The target is a But2 C-terminal domain-containing protein (ubiquitin 3 binding protein But2) from Pleosporales, and the sequence used here may be just one domain of it. The site of interest is a surface made of strands and loops, and the binder is a 66-residue miniprotein.

Target sequence: MQSLSGFLLGSATFFGFTFALPTSPLVTLDRRACSTVYPTSMIEVTPFYAGRTDRDFCVDSTKVRYAHFDIPSNAIGACQLEFIFPKGYSIGNVESSQLNVWKTDRPFDTINDTWSSSPQTTTHFGTVTLKSKPSEEARIIVNSGDCKSMRDFKFTIAENNRDATIAYEQQYPMTGPVAGMRIVHSC

Starting binder sequence: MRRMSKEEAEKFKKEHPKLFSKLFEAWKEYVEKGGKEPLTFNQENKDKKYRVYIDEKGDPVVEKIK

Here is the predicted structure of the unmutated complex.
């Protein structure tokens, strides 16, 4: 049953169906799968403290976040910063607040930097609303740029409302389904 | 002067909410004035365990008193 079943129709029939149906378009899509990188560090900064917190993303009117990415030197094409969330992912977003994303001139230095003495923003890179979808993956594109300039970012809440907060748990590849910020390159 | 950890800052806010609020409001005022006047807010604390002030960089500081 096994081998003759597959062979019985496979050769001739698969010739026709292989041409018409599947392999060329689907293989092409899979072949050009983009590469991704995740933050090597995230730093939570308030007037009172600065500390590394790689999982608990949270920003509000007195809490900002810095992220550092190591982009491979052989990355090709543009780099795209985005947030990705599995369906139904829990995101705290009081008041439907927007997130401002900035490029910075250097990584945050947890030893020497403070709220008042911190990396300078060089570019307003985008403003997005972090929101998951109930029935499918959410992909929220911030912006794209030259990969050499896509290493250091600052995240701030756009609203000056005392109660506005954006929070989610960043998930990295080796710990389960990914969630949160990432850079896509070499597409 | 030593920066507090996140845990230490949260503990201070919970245990000394009035000092925290005074320090936070002093910091906000300093920032709103563009950091032009060093704030000598600081040393008043009836809690006797903490001195609070704005440092020369413009950062709020909490120091334990012996």
């Amino acid at each position: 049953m096994q081998s003759l079943s597959g062979f019985l129709l496979g050769s001739a029939t698969f010739f026709g169906f292989t041409f018409a149906l599947p392999t060329s378009p689907l293989v092409t899509l899979d072949r050009r799968a983009c590469s991704t990188v995740y933050p090597t560090s995230m730093i939570e900064v308030t007037p009172f403290y600065a500390g590394r917190t790689d999982r608990d993303f949270c920003v509000d009117s007195t809490k900002v976040r810095y992220a550092h990415f190591d982009i491979p030197s052989n990355a090709i094409g543009a780099c795209q910063l985005e947030f990705i969330f599995p369906k139904g992912y829990s995101i705290g977003n009081v008041e439907s607040s927007q997130l401002n994303v900035w490029k910075t001139d250097r990584p945050f230095d947890t030893i020497n930097d403070t709220w008042s003495s911190s990396p300078q923003t060089t570019t307003h890179f985008g403003t997005v609303t972090l929101k998951s979808k109930p029935s499918e993956e959410a992909r929220i594109i911030v912006n794209s740029g030259d990969c050499k300039s896509m290493r250091d970012f600052k995240f701030t809440i756009a609203e000056n409302n005392r109660d506005a907060t954006i929070a989610y748990e960043q998930q990295y590849p080796m710990t389960g389904p990914v969630a949160g910020m990432r850079i896509v390159h070499s597409c | 002067m030593r920066r507090m950890s996140k845990e230490e800052a949260e503990k201070f806010k919970k245990e000394h909410p009035k000092l925290f609020s005074k320090l936070f409001e002093a910091w906000k005022e300093y920032v709103e004035k563009g950091g032009k006047e060093p704030l000598t807010f600081n040393q008043e604390n009836k809690d006797k365990k903490y001195r609070v002030y704005i440092d020369e960089k413009g950062d709020p500081v909490v120091e334990k008193i012996k």

On the target, the site takes in Glu44, Tyr49 and Asp56 on strands, along with the loop residues Pro47, Phe48, Thr53, Thr62, Asn112, Thr114, Trp115, Ser116, Ser117 and Arg162. Plausible as they may look, all the structures and binding effects here are computed, and none has been measured.

Each trial mutates the binder and is compared with the current lead, the best design up to that point. At first this is the starting design, which has no reliable predicted placement on the target.

Trial 1, Pro60Leu, ranks lower than the current lead. In the binder's second strand, it exchanges a compact ring that restrains the backbone for a longer, more flexible hydrophobic side chain. Neither version docks convincingly, so no particular contact can be blamed.

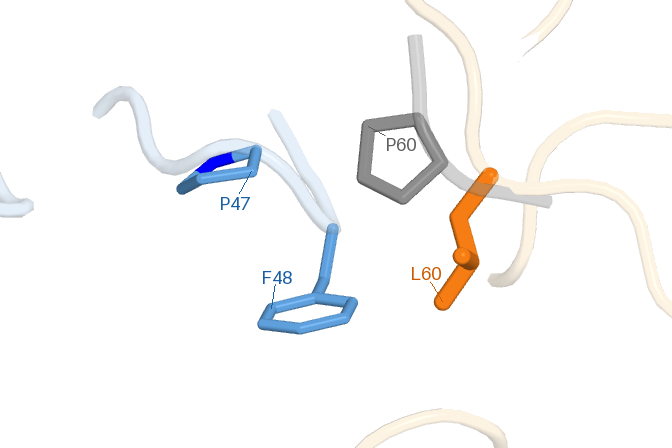
Pro60Leu is shown with target Pro47 and Phe48, the old side chain in gray, the new one in orange and the target residues in blue. Dashes in these pictures mark polar contacts in a single prediction; the text follows the consensus of the predictions, so the two can differ.

In trial 2, Gly58His is computed to be unfavorable. Glycine can adopt backbone angles that other residues find costly, and a histidine ring needs room. Either could matter at this point in the second strand, but the binder's placement is uncertain both before and after.

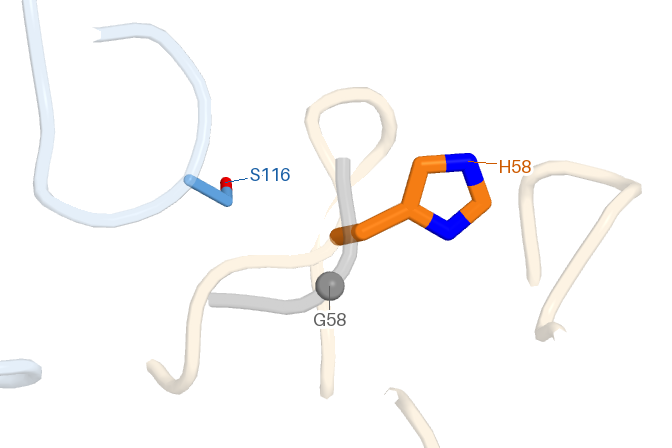
Gly58His is shown with target Ser116.

Trial 3 combines Ser5Met/Lys6Pro/Leu23Gln and ranks lower. A small polar loop residue becomes hydrophobic, the first helix trades a positive charge for proline, and the second helix gains a polar amide in place of leucine. The binding mode stays unresolved, and the three effects cannot be separated.

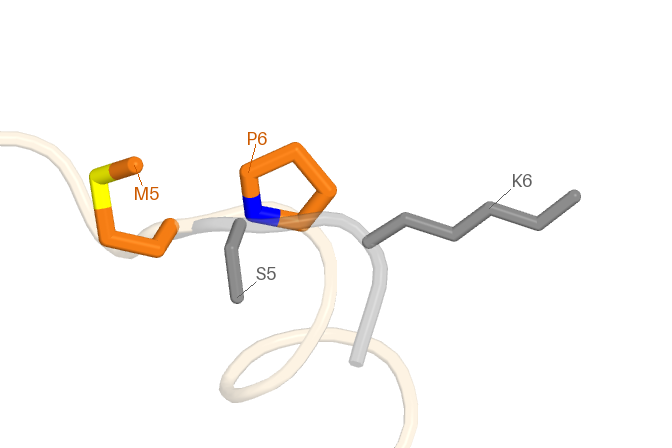
Ser5Met and Lys6Pro are shown with the old binder overlaid on the new pose and no target residue near enough to draw.

Lys57Tyr, in trial 4, is computed to be unfavorable. It replaces a flexible, charged side chain with an aromatic ring in the binder loop just before the second strand. There are no dependable contacts for either residue to explain the result.

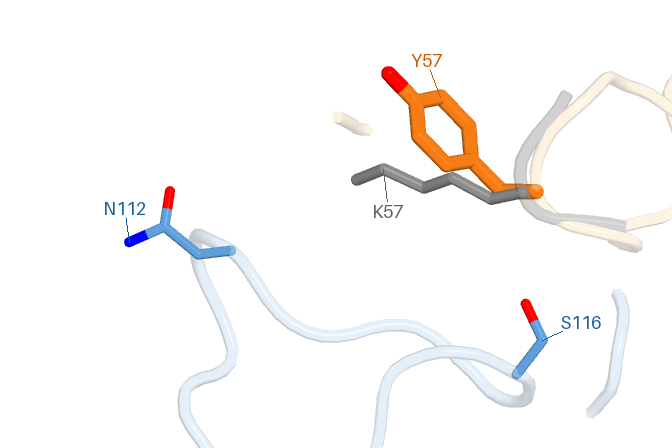
Lys57Tyr is shown with target Asn112 and Ser116.

Trial 5 makes Lys57Asn, which ranks lower. Asparagine is short and polar, quite unlike tyrosine, yet it too leaves the binder without a settled position. Both mutations remove a positive charge, though that alone does not establish charge as the cause.

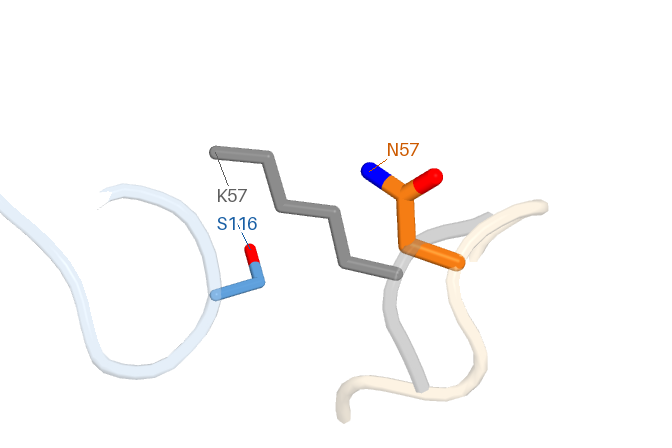
Lys57Asn is shown near target Ser116, with the old binder overlaid on the new pose.

For trial 6, Met4Lys, the computed effect is unfavorable. A hydrophobic side chain in the loop ahead of the binder's first helix becomes a charged one of similar length. With neither complex well defined, the reason remains open.

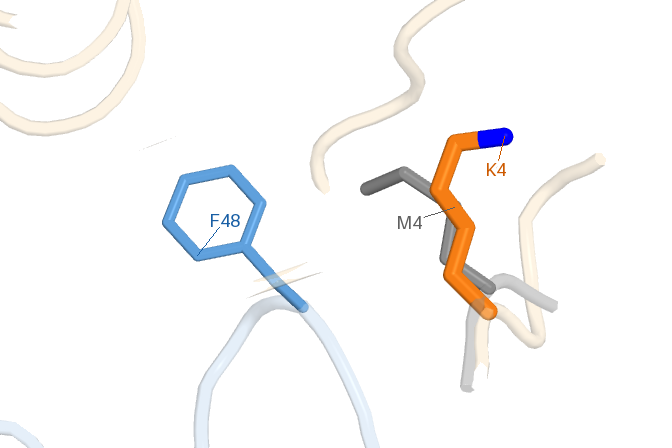
Met4Lys is shown with target Phe48.

Leu23Trp ranks lower in trial 7. The position stays hydrophobic, but the second helix must now accommodate the largest side chain of all. The added surface does not produce a credible docking arrangement, and whether it causes crowding cannot be told.

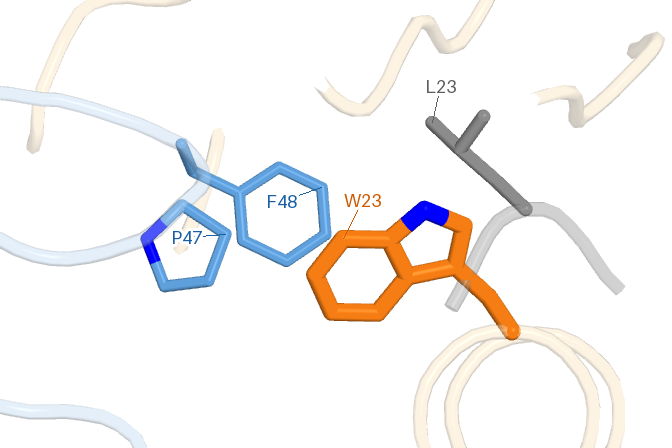
Leu23Trp is shown with target Pro47 and Phe48.

Trial 8, Met4Leu/Leu23Val/Lys57Arg, is computed to be unfavorable. These are conservative mutations: loop position 4 and helix position 23 stay hydrophobic, and loop position 57 stays positive. Keeping the chemical class is no guarantee, since shape changes too, but there is no clear interface here from which to single out a cause.

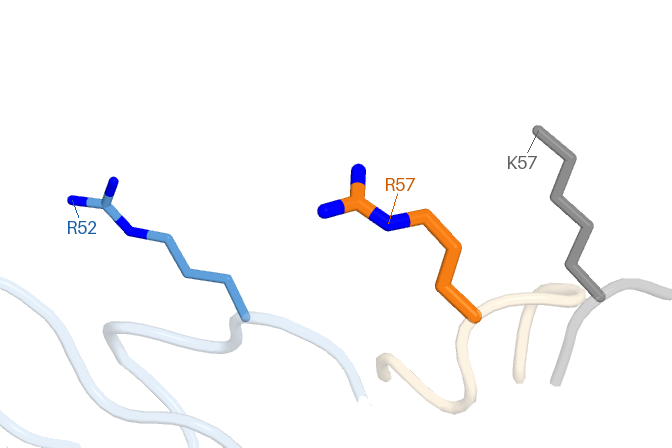
Lys57Arg is shown near target Arg52, with the old binder overlaid on the new pose.

In trial 9, Met4Phe ranks lower. The aromatic ring offers a broad, rigid surface where methionine offers a pliable chain, and the placement remains uncertain. Charged, branched and aromatic replacements have now all appeared at this loop position in lower-ranked designs, the branched one alongside other mutations.

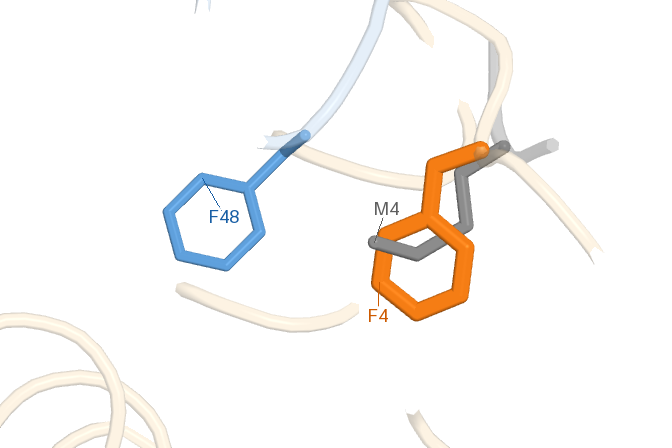
Met4Phe is shown with target Phe48.

Trp27Phe, trial 10, is computed to be unfavorable. It keeps an aromatic residue on the second helix while shrinking the ring system and removing a hydrogen-bond donor. Neither design is positioned reliably enough to show whether those losses matter at the interface.

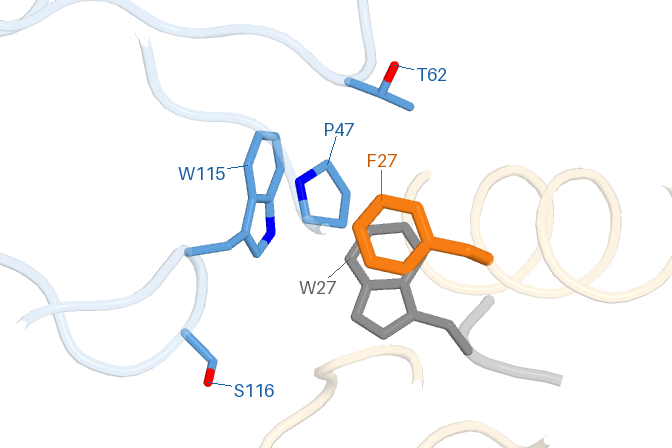
Trp27Phe is shown with target Pro47, Thr62, Trp115 and Ser116.

Trial 11 introduces Ala9Gly and ranks lower. Removing the methyl group takes away a little hydrophobic surface and tends to loosen a helix, here the binder's first. That is only a possible explanation, because both binding modes are undefined.

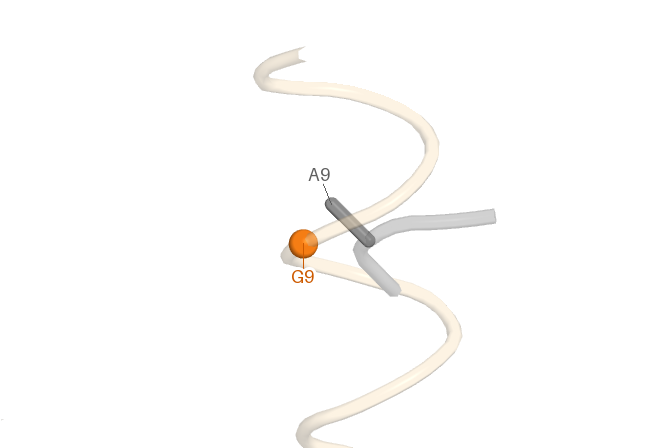
Ala9Gly is shown with the old binder overlaid on the new pose and no target residue close enough to draw.

The computed effect of Asp59Asn in trial 12 is unfavorable. This second-strand residue keeps nearly the same shape, but loses its negative charge and exchanges a hydrogen-bond acceptor for a donor. No trustworthy contacts are available on either side of the comparison.

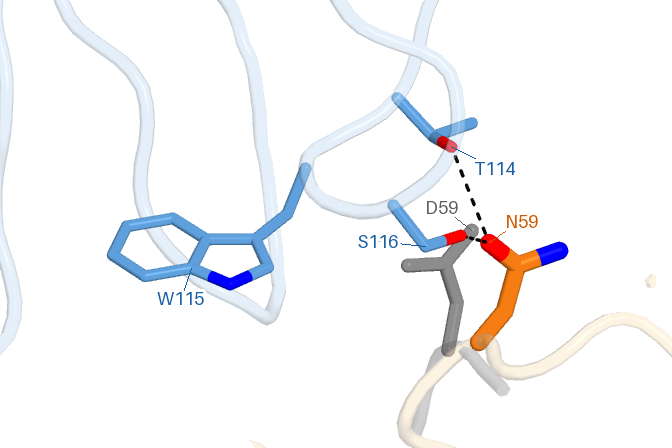
Asp59Asn is shown with target Thr114, Trp115 and Ser116.

Phe24Arg ranks lower in trial 13. A long, positively charged side chain takes the place of a hydrophobic ring on the second helix. Arginine is costly to bury without a polar partner, but the binder still has no settled placement to test that idea against.

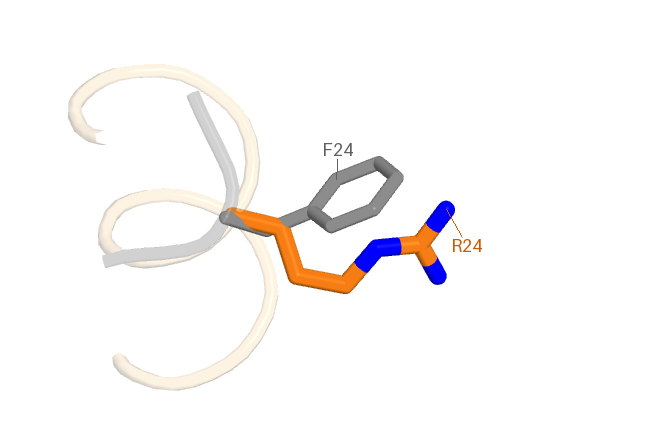
Phe24Arg is shown with the old binder overlaid on the new pose and no target residue within drawing range.

Trial 14, Phe24Leu, ranks higher and becomes the current lead. Where the phenylalanine version had no reliable placement, the binder now docks in a defined way, with Leu24 resting against target Phe48. Taken with the arginine result, this suggests that the position suits a hydrophobic side chain of moderate size. Leucine may fit against the target's ring more easily than a second rigid ring does, without bringing in a charge.

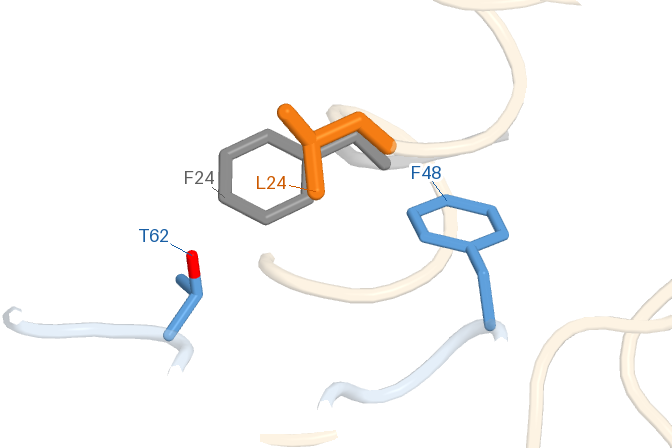
Phe24Leu is shown with target Phe48 and Thr62.

In trial 15, Ala9Ile is computed to be strongly favorable, and it joins Leu24 in the current lead. Ala9, on the first helix, contacts target Tyr49, while the larger isoleucine reaches both Tyr49 and Phe48. Binder Met4 loses its own contact with Phe48, so the design advances despite giving something up. The likely reason is that isoleucine covers more of the two neighboring aromatic rings. That reading is consistent with the lower rank of glycine, although glycine was tried before the binder had a defined placement.

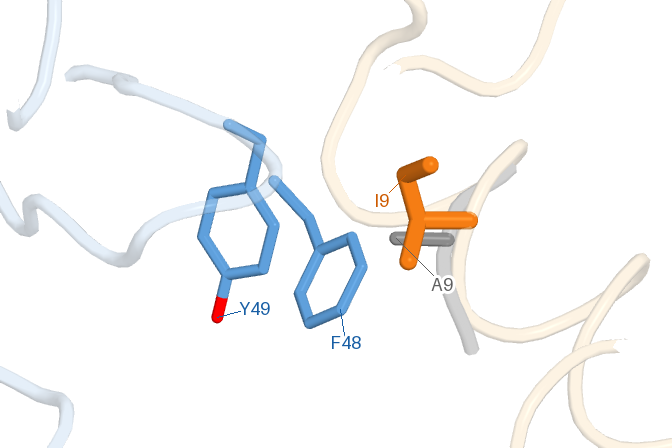
Ala9Ile is shown with target Phe48 and Tyr49.

Pro60Met, in trial 16, ranks far lower. In the current lead, Pro60 nestles against target Pro47 and Phe48, and with methionine the whole binding mode becomes uncertain. Leucine also ranked lower here, so hydrophobic character alone seems insufficient. Proline's compact shape, its restraint on the binder's backbone, or both may be what this spot requires.

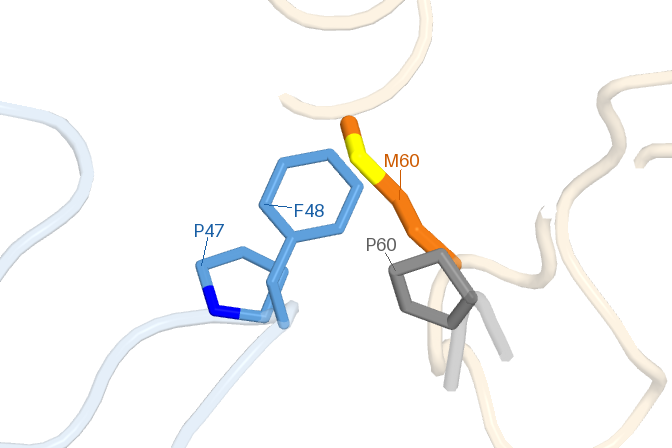
Pro60Met is shown with target Pro47 and Phe48.

Trial 17 brings together Ser5Asn/Lys6Arg/Leu39Pro and is computed to be favorable, so all three mutations pass into the current lead. On the first helix, Lys6 forms a salt bridge with target Glu44 and lies against Tyr49. Arg6 keeps those interactions and also pairs with target Asp56, plausibly because its broad guanidinium group can engage neighboring carboxylates together. In the binder's loops, position 5 only grazes Tyr49 as either serine or asparagine, and position 39 makes no consistent target contact as either leucine or proline. The contacts point toward arginine, but this trial does not isolate its contribution.

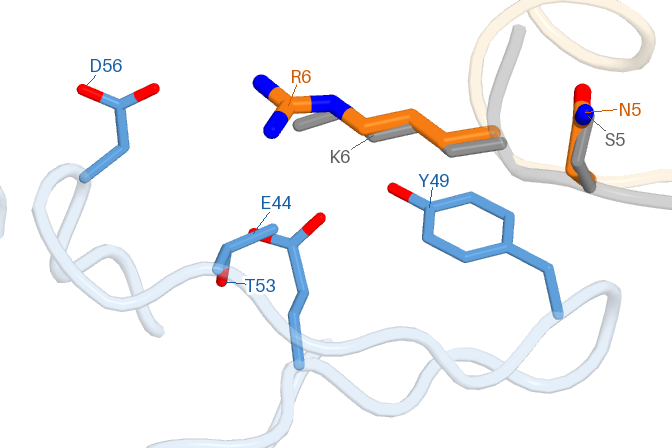
Lys6Arg and Ser5Asn are shown with target Glu44, Tyr49, Thr53 and Asp56.

In trial 18, Arg6Asn is computed to be strongly unfavorable. Arginine bridges target Glu44 and Asp56 while leaning on Tyr49, whereas the asparagine design no longer docks reliably. A short, neutral amide cannot form salt bridges and probably lacks the reach to cover the tyrosine. This single mutation supports a long, positive side chain at position 6, though it does not show how much arginine gains over lysine.

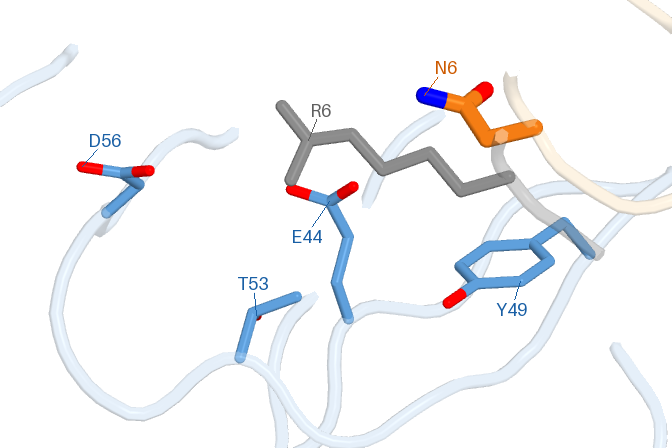
Arg6Asn is shown with target Glu44, Tyr49, Thr53 and Asp56.

The best design overall is the one from trial 17, which carries Ser5Asn/Lys6Arg/Ala9Ile/Phe24Leu/Leu39Pro. It ranks far higher than the start, and its interface is predicted with confidence.

Final binder sequence: MRRMNREEIEKFKKEHPKLFSKLLEAWKEYVEKGGKEPPTFNQENKDKKYRVYIDEKGDPVVEKIK

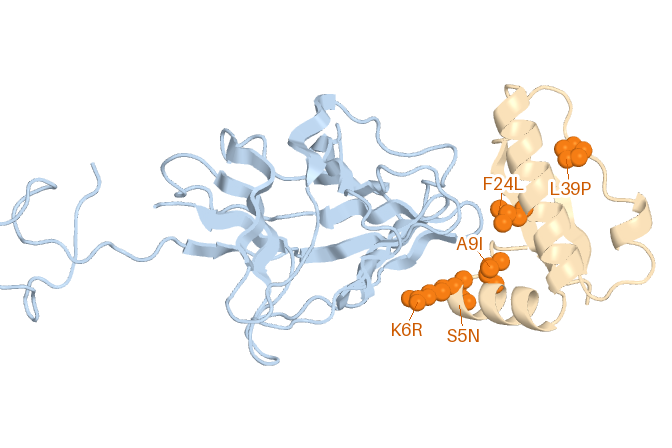
The whole final complex is shown with the target in pale blue, the binder in pale orange and the side chains that differ from the start as orange spheres.

The predictions favor a binder that gathers hydrophobic side chains around target Phe48. Binder Ile9, Phe20, Leu23, Leu24 and Pro60 all meet that ring, with Ile9 extending to Tyr49 and Pro60 to Pro47. Binder Trp27 continues the patch against target Pro47 and Trp115. Size and shape appear to matter: isoleucine is preferred to alanine at position 9, leucine to phenylalanine at 24, and proline to longer chains at 60.

Around this core, the predictions favor well-matched polar groups. A long, positive side chain at binder position 6, arginine in the best design, complements target Glu44 and Asp56 and rests on Tyr49. Binder Arg3 hydrogen-bonds to the backbone of target Pro47 and Phe48. Binder Asp59 hydrogen-bonds to target Thr114 and Ser116, including the backbone of Ser116, and also sits snugly against that serine. Arg3 and Phe20 were never mutated, and Leu23, Trp27 and Asp59 were varied only before the binder docked reliably, so the case for keeping them rests mostly on the final modelled contacts.

The clearest things to avoid, by these predictions, are a short, neutral residue at position 6 and a flexible chain in place of Pro60, since each cost a well-placed binder its defined interface. With less certainty, the predictions also disfavor arginine at 24, glycine at 9, tryptophan at 23, a smaller ring at 27 and asparagine at 59.